# Antibody substitutions at an interface with 5-hydroxyisourate hydrolase

The target is 5-hydroxyisourate hydrolase: MKNNPITTHVLDTSLGKPASGITIELLVQQDNKWRLLSSAVTNEDGRITDWQDNTWYQEKVDEQLFGTYKIVFLLEPYWQQQNLTAFYPSVDINFKLEDTRHHHIPLLLSPYGYSTYRGS

The starting antibody Fv, numbered sequentially along its heavy (HC) and light (LC) chains: VH: QVELVQSGAEVKKPGESLKISCKGSGYFSLMITYGWVRQAPGKGLEWMGEILEVILLKEYSPSFQGQVTISADKSISTAYLQWSSLKASDTAMYYCARTDDEIEVFVYWGQGTLVTVSS VL: DIALTQPASVSGSPGQSITISCTGTSSDFSNDSFISWYQQHPGKAPKLMIYEFSYRPSGVSNRFSGSKSGNTASLTISGLQAEDEADYYCSSTNIVKSRSVFGGGTKLTVL

Co-folded model of the target and the binder:
């Protein structure tokens, strides 16, 4: 069983809480087009346990996974459940996977702002 | 450089309360996790729990759930470990530790706080 | 409740290689769990030597290497030196549950 190479953690910084119930889509760039790999939903801790379909990484050698990815956070239902007016119906984050280390792509979220980061 | 400086050694009696601290300095990140690790005299390391500083999200080892309180004050980059009523079995060295942006385990360690609980 | 099993002690001579094992349950080695290795000299705080099974943080000698096979992780130290004499702990960290556990520790003696 291979480890999940791409994880996320969604945190609502305006409420000081994990953001639960957010649908997340993972896409990979192939031939200059985006191909959907899988999706997940954040749990009560704002994390994903695994992708719903994990065959995209379980059935490949780690180096075959190198490429450009997009993680899409579908936020509108989250705002509606909170009865909040918010600016971002979704957030797309493009990133490169160029080594075999685990890649964590967090989202720090508020109604009118967001951030993500990778260490230096 | 990241540094973690812990509060000084404590000598306490059973039943007393105690709050020890761990102040971080140097490199900062949005996803800093502080953890607490116990080492009883002559024994191994035990993970007690951790706190994600940005939203103060806590997780405890089942062995320590309800026995201690982990907290933090992000305005001063300080994590805390707290007992409401100390026992003699709480005598140990207590380390704080911290993750890095790309390393999701404890990279930085404080010098340790020795807590001695005796009658 | 989750136990990682390490030998209580290992020994080797200067210049030799040694391996310390760390064996756990399937949950300790789940696809959300990473194994790390820590070195602790007497009276000192632990130092991270290996993370994610086999990666070295900056400043750790390439004499230290890590590997995994099934539910066993291994720390290998090549070219043993006197300063390698220390206690070594493996740890399993579940990055979804935000939980960690340490093994019982291994005392390395350099003869």
């Amino acid at each position: 069983m291979k480890n999940n190479p791409i994880t996320t953690h969604v945190l609502d910084t305006s409420l000081g809480k994990p953001a639960s119930g957010i649908t997340i889509e993972l896409l990979v760039q192939q031939d200059n087009k985006w191909r959907l790999l899988s999706s997940a939903v954040t749990n009560e801790d704002g994390r994903i346990t695994d992708w719903q379909d994990n065959t995209w990484y379980q059935e490949k050698v780690d180096e075959q996974l190198f490429g450009t990815y997009k993680i899409v956070f579908l936020l509108e239902p989250y705002w509606q459940q909170q009865n909040l007016t918010a600016f971002y119906p979704s957030v797309d984050i493009n990133f490169k996977l160029e080594d075999t280390r685990h890649h964590h792509i967090p989202l720090l979220l508020s109604p009118y702002g967001y951030s993500t980061y990778r260490g230096s | 450089q990241v540094e973690l400086v812990q509060s000084g050694a404590e000598v306490k009696k059973p039943g007393e309360s105690l709050k020890i601290s761990c102040k971080g300095s140097g490199y900062f990140s949005l996803m800093i996790t502080y953890g607490w690790v116990r080492q009883a005299p002559g024994k191994g390391l035990e993970w007690m729990g951790e706190i994600l500083e940005v939203i103060l999200l806590k997780e405890y080892s089942p062995s320590f759930q309800g026995q201690v309180t982990i907290s933090a004050d992000k305005s001063i980059s300080t994590a805390y470990l707290q007992w409401s009523s100390l026992k003699a079995s709480d005598t140990a060295m207590y380390y704080c530790a911290r993750t890095d942006d790309e390393i999701e385990v404890f990279v930085y360690w404080g010098q340790g706080t020795l807590v001695t609980v005796s009658s | 409740d989750i136990a990682l099993t390490q030998p209580a002690s290992v020994s080797g001579s200067p210049g030799q290689s040694i391996t310390i094992s760390c064996t756990g349950t399937s949950s300790d080695f789940s696809n959300d769990s990473f194994i790390s290795w820590y070195q602790q000299h007497p009276g000192k705080a632990p130092k991270l030597m290996i993370y994610e099974f086999s990666y070295r943080p900056s400043g750790v000698s390439n004499r230290f290497s890590g590997s995994k096979s099934g539910n066993t992780a291994s720390l290998t130290i090549s070219g043993l030196q006197a300063e390698d004499e220390a206690d070594y702990y493996c740890s399993s960290t579940n990055i979804v549950k935000s939980r960690s556990v340490f093994g019982g520790g291994t005392k390395l003696t350099v003869l």

Every structure and change in binding described here is a prediction, not a measurement.

## CDR-H1, CDR-H2 and the LC framework

Q: What do HC L30M and LC Y51D do to the starting design?

A: The variant is expected to be a much weaker binder, so the start remains the template, the best design so far. There, HC L30 rests against target L108 and Y117, and LC Y51 grazes target R101. The variant cannot be placed reliably, so contacts cannot show which substitution is responsible.

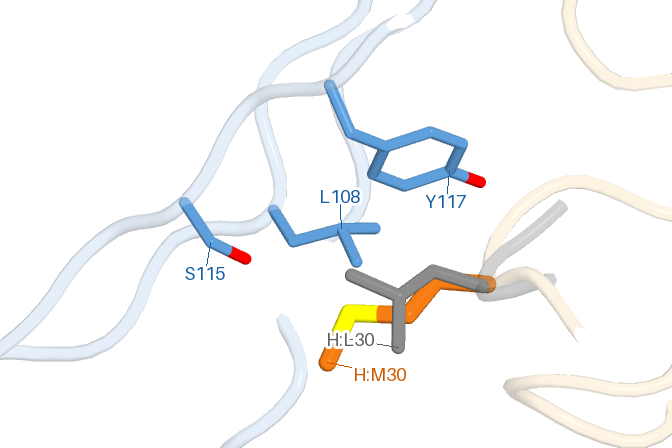
HC L30M beside target L108, S115 and Y117, with the old side chain gray, the new one orange and target residues blue. Here and below, any dashes link polar atoms that lie close in one sampled model; some don't hold up in repeat predictions, and the text doesn't count them.

Q: What happens with HC S29T and HC L57T?

A: The pair is predicted to be neutral and is not kept. HC T29 loses a marginal contact with target Y117, while HC T57 meets target P18 as leucine does. That contact seems to tolerate a smaller side chain.

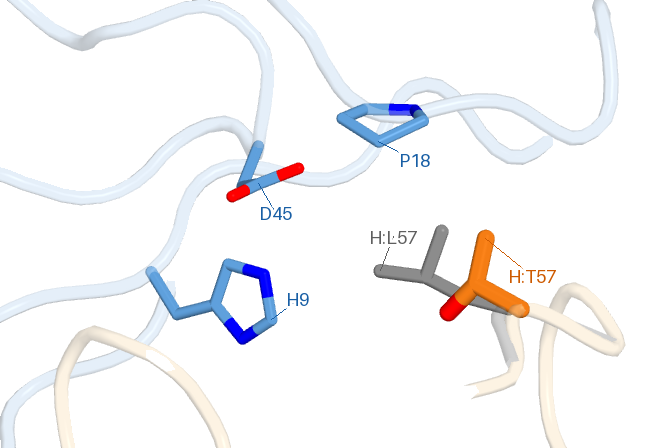
HC L57T with target H9, P18 and D45.

## CDR-H3, CDR-L1 and the surrounding loops

Q: How do HC E102D and LC N31M fare?

A: This variant is predicted to bind more tightly and becomes the template. The shorter HC D102 keeps the salt bridge to target R101 and adds a backbone hydrogen bond there, but loses target R118. LC M31 retains its backbone bonds to target N3 and N4, and lies against target D50 instead of hydrogen bonding to it. Either substitution could supply the gain.

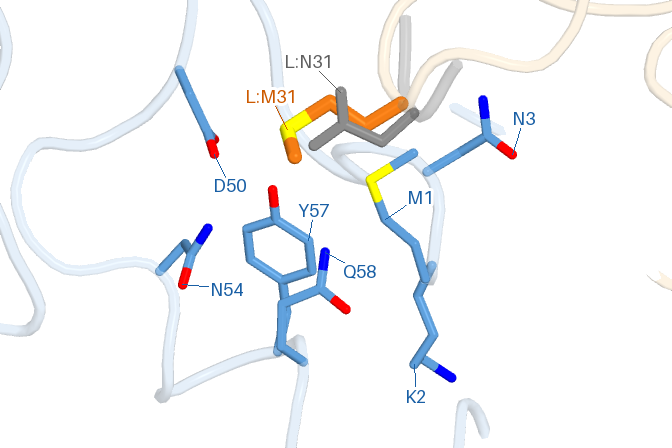
LC N31M with target M1, K2, N3 and D50.

Q: What about HC I55W with LC F53P?

A: Together they are predicted to be highly deleterious, and the template stays. HC I55 nestles among target L11, G16, K17 and P18, and LC F53 contacts target N3. No dependable structure emerges for the variant. Tryptophan may be too bulky, or proline may distort CDR-L2.

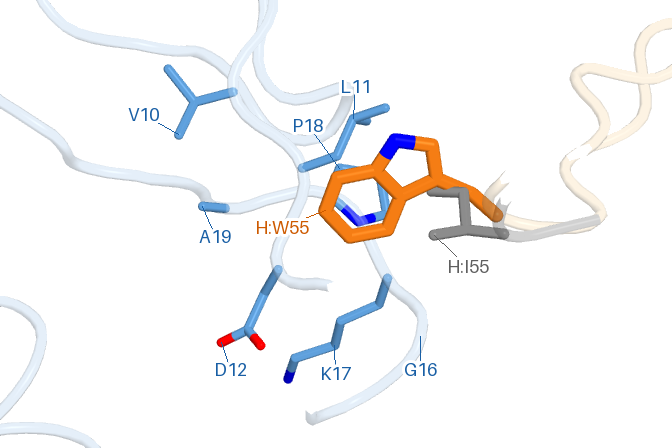
HC I55W laid onto the template's pose, near target L11, G16, K17 and P18.

Q: What follows from HC E104D and LC S30I?

A: The variant is predicted to bind more weakly and is dropped. HC E104 hydrogen bonds to target H102 and leans on target H104. Aspartate exchanges both for a backbone bond to target S120, perhaps for lack of reach. LC I30 preserves the backbone bond to target N3, though it may still share the blame.

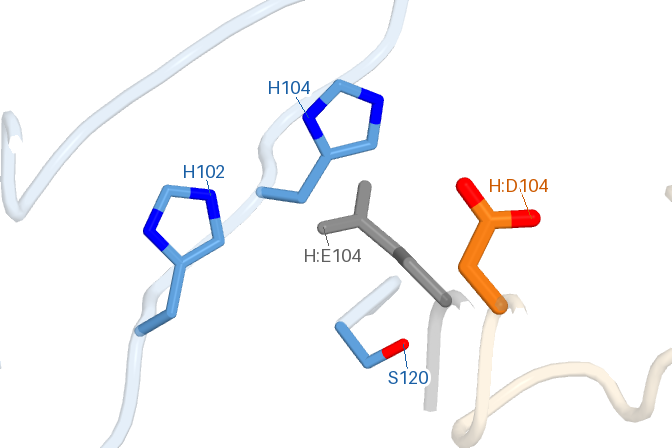
HC E104D with target H102, H104 and S120.

Q: How does the interface respond to LC E52K and LC S98R?

A: The pair is predicted to be harmful, and neither is kept. LC K52 loses glutamate's contacts with target H102, while LC R98 trades a hydrogen bond to target R47 for a salt bridge to target D45. The binder shifts, and HC D102 loses its bridge to target R101. Positive charge plausibly fits poorly near that arginine.

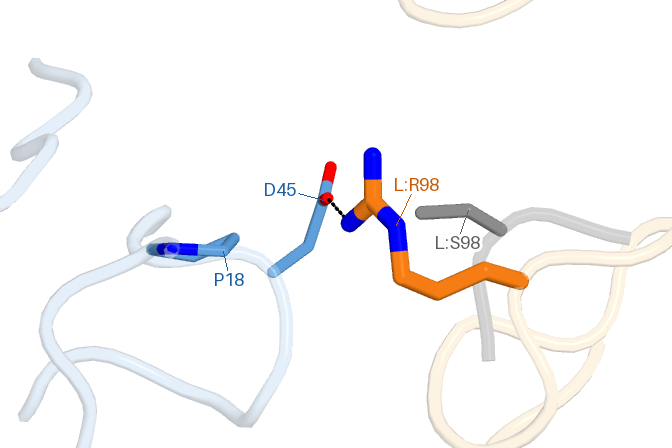
LC S98R with target P18 and D45, the template laid onto the variant's pose.

## Contacts around target H102, L11 and Y117

Q: What does LC F34R do alone?

A: It is predicted to be severely harmful, so phenylalanine stays. Its ring sits against target N3 and H102, whereas the arginine variant has no reliable placement. A flexible, charged chain probably cannot replace that flat packing surface.

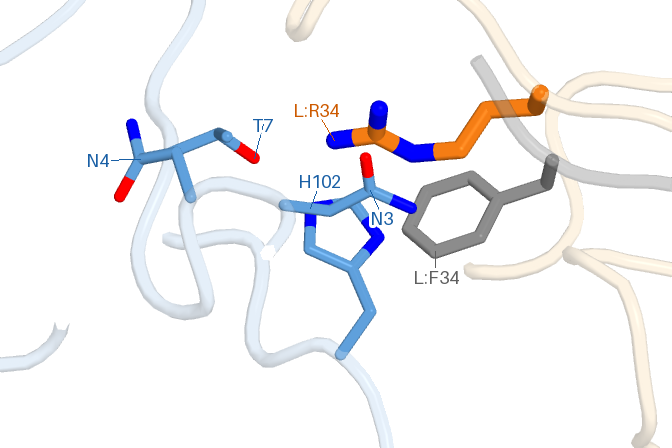
LC F34R with target N3, N4, T7 and H102.

Q: And HC I55R alone?

A: This variant is predicted to bind far more weakly and is discarded. Its contacts are uncertain, but isoleucine fits against target L11, G16, K17 and P18. Both this and the earlier tryptophan variant suggest a site suited to a compact hydrophobic residue, though only arginine is tested alone.

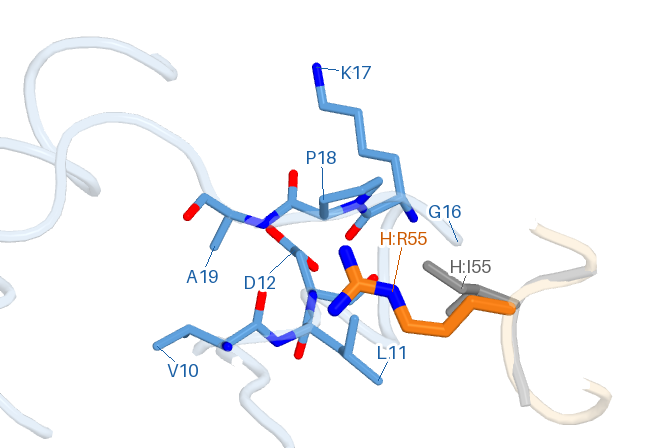
HC I55R laid onto the template's pose, near target L11, G16, K17 and P18.

Q: What comes of HC M31Q with HC D101Y?

A: The result is expected to be a weaker binder, leaving the template unchanged. HC Q31 keeps target P106 and gains a backbone bond to target Y117, but loses methionine's packing against target H9 and L11. HC Y101 reaches target P106 and R118 and hydrogen bonds to the backbone of target H104 and Y117. The lost nonpolar packing may outweigh these additions, or the tyrosine may carry its own cost.

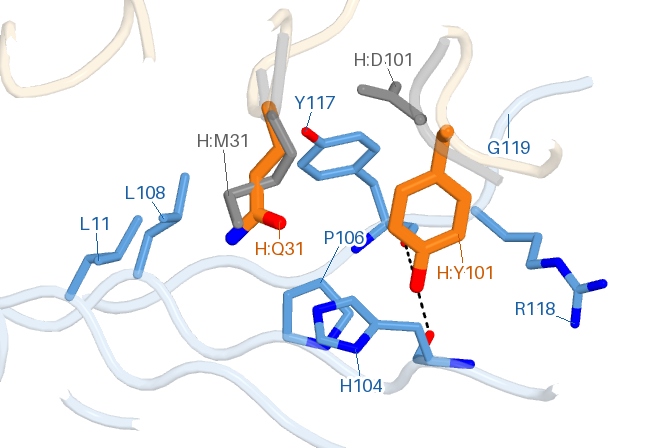
HC M31Q and HC D101Y with target L11, H104, P106, Y117 and R118.

Q: What is the effect of HC L30P and HC E104L?

A: They are predicted to be beneficial, and both enter the template. HC P30 still contacts target L108 and Y117, and neighbouring HC M31 now reaches target L108. HC L104 gives up the hydrogen bond to target H102 but stays against target H104. Proline may steady the loop, and leucine may be easier to bury than a charge, but their effects are not separated.

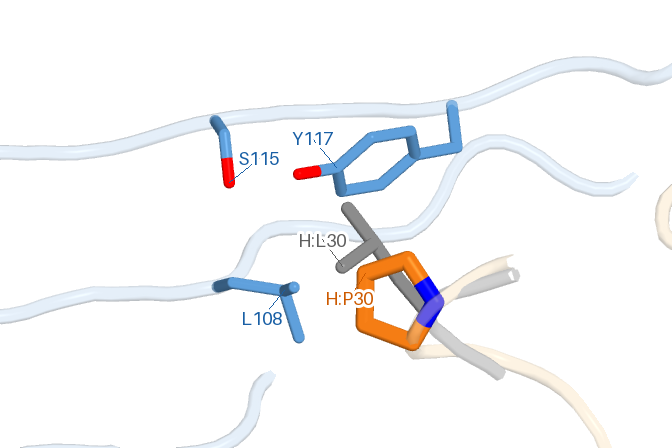
HC L30P with target L108, S115 and Y117.

## Contacts around target R101 and R47

Q: How does LC Y51M, in the framework, fare?

A: It is predicted to be helpful and is carried forward. Tyrosine presses against target R101, while methionine only brushes it. LC E52 now packs against that arginine, HC D102 loses its bridge to it, and HC Y27 and HC S29 engage target Y117. Removing the ring may let the interface settle differently.

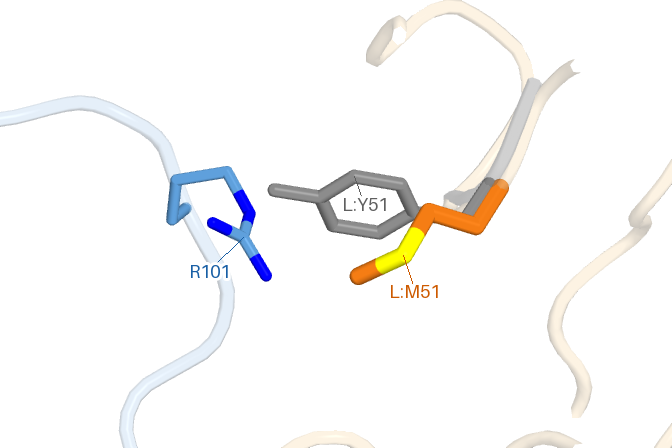
LC Y51M with target R101.

Q: What do HC M31L and HC D102E change?

A: The pair is predicted to be harmless but offers no gain, so the template stands. HC L31 holds target P106 and L108 but loses target L11. HC E102 leaves target R118 for a salt bridge to target R47 and hydrogen bonds to target H9 and H104. The changes may offset each other, or each may matter little.

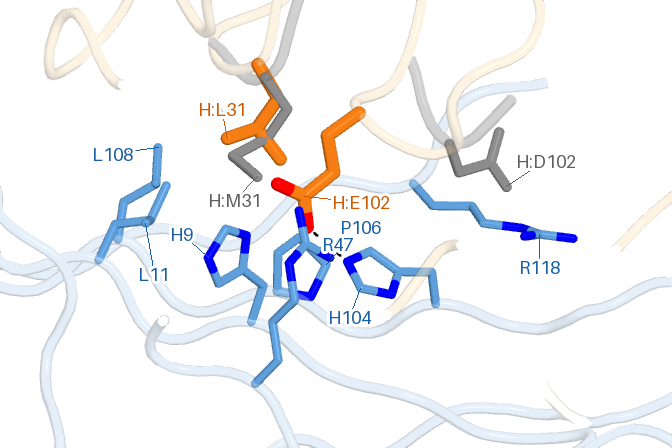
HC M31L and HC D102E with target H9, L11, R47, H104, P106, L108 and R118.

Q: What happens with LC V96D?

A: The substitution is predicted to be deleterious and is not adopted. Aspartate retains valine's contact with target T49 and adds hydrogen bonds to target N43 and T49, while HC Y27 loses its bond to target Y117. The new bonds may not repay the cost of stripping water from a carboxylate.

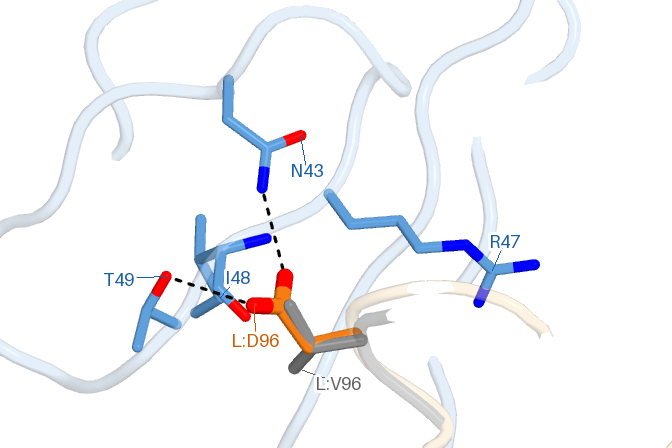
LC V96D with target N43, R47, I48 and T49.

Q: What does LC E52M do?

A: The variant is expected to be a far weaker binder, so glutamate stays. LC E52 forms a salt bridge with target R101 and a hydrogen bond to the backbone of target H102. The variant yields no trustworthy pose. Like the earlier lysine, methionine lacks the carboxylate, which probably anchors this region.

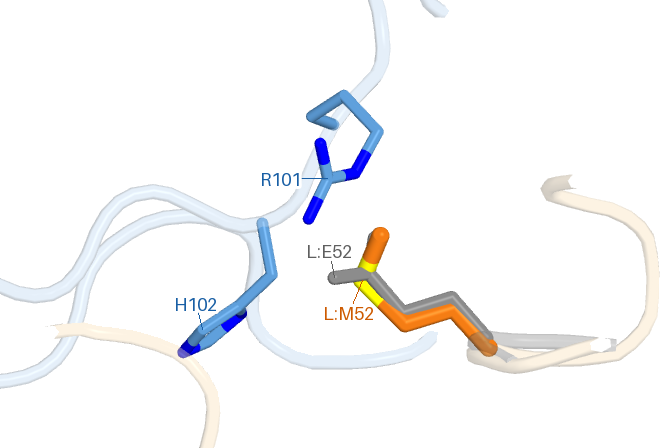
LC E52M laid onto the template's pose, near target R101 and H102.

## The whole interface

The best design carries HC L30P, E102D and E104L with LC N31M and Y51M, and is predicted to bind far more tightly than the start.

Its sequence: VH: QVELVQSGAEVKKPGESLKISCKGSGYFSPMITYGWVRQAPGKGLEWMGEILEVILLKEYSPSFQGQVTISADKSISTAYLQWSSLKASDTAMYYCARTDDDILVFVYWGQGTLVTVSS VL: DIALTQPASVSGSPGQSITISCTGTSSDFSMDSFISWYQQHPGKAPKLMIMEFSYRPSGVSNRFSGSKSGNTASLTISGLQAEDEADYYCSSTNIVKSRSVFGGGTKLTVL

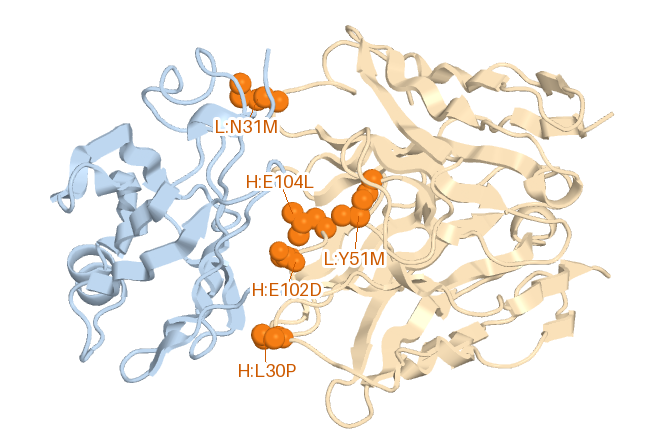
The whole complex, with the target pale blue, the binder pale orange and side chains that differ from the start as orange spheres.

The predictions most clearly favor an acid at LC 52 for target R101 and H102, an aromatic ring at LC 34 against target N3 and H102, and a compact hydrophobic residue at HC 55 beside target L11 and P18. They also prefer methionine to tyrosine at LC 51, and valine to aspartate at LC 96.

Less certainly, because the evidence comes from paired substitutions, they favor proline at HC 30 and a nonpolar HC 31 around target P106, L108 and Y117, leucine at HC 104, and methionine at LC 31. Either acid may serve at HC 102.

They argue against arginine at LC 34 or HC 55, against removing the LC 52 carboxylate, and against replacing nonpolar contacts merely to add hydrogen bonds.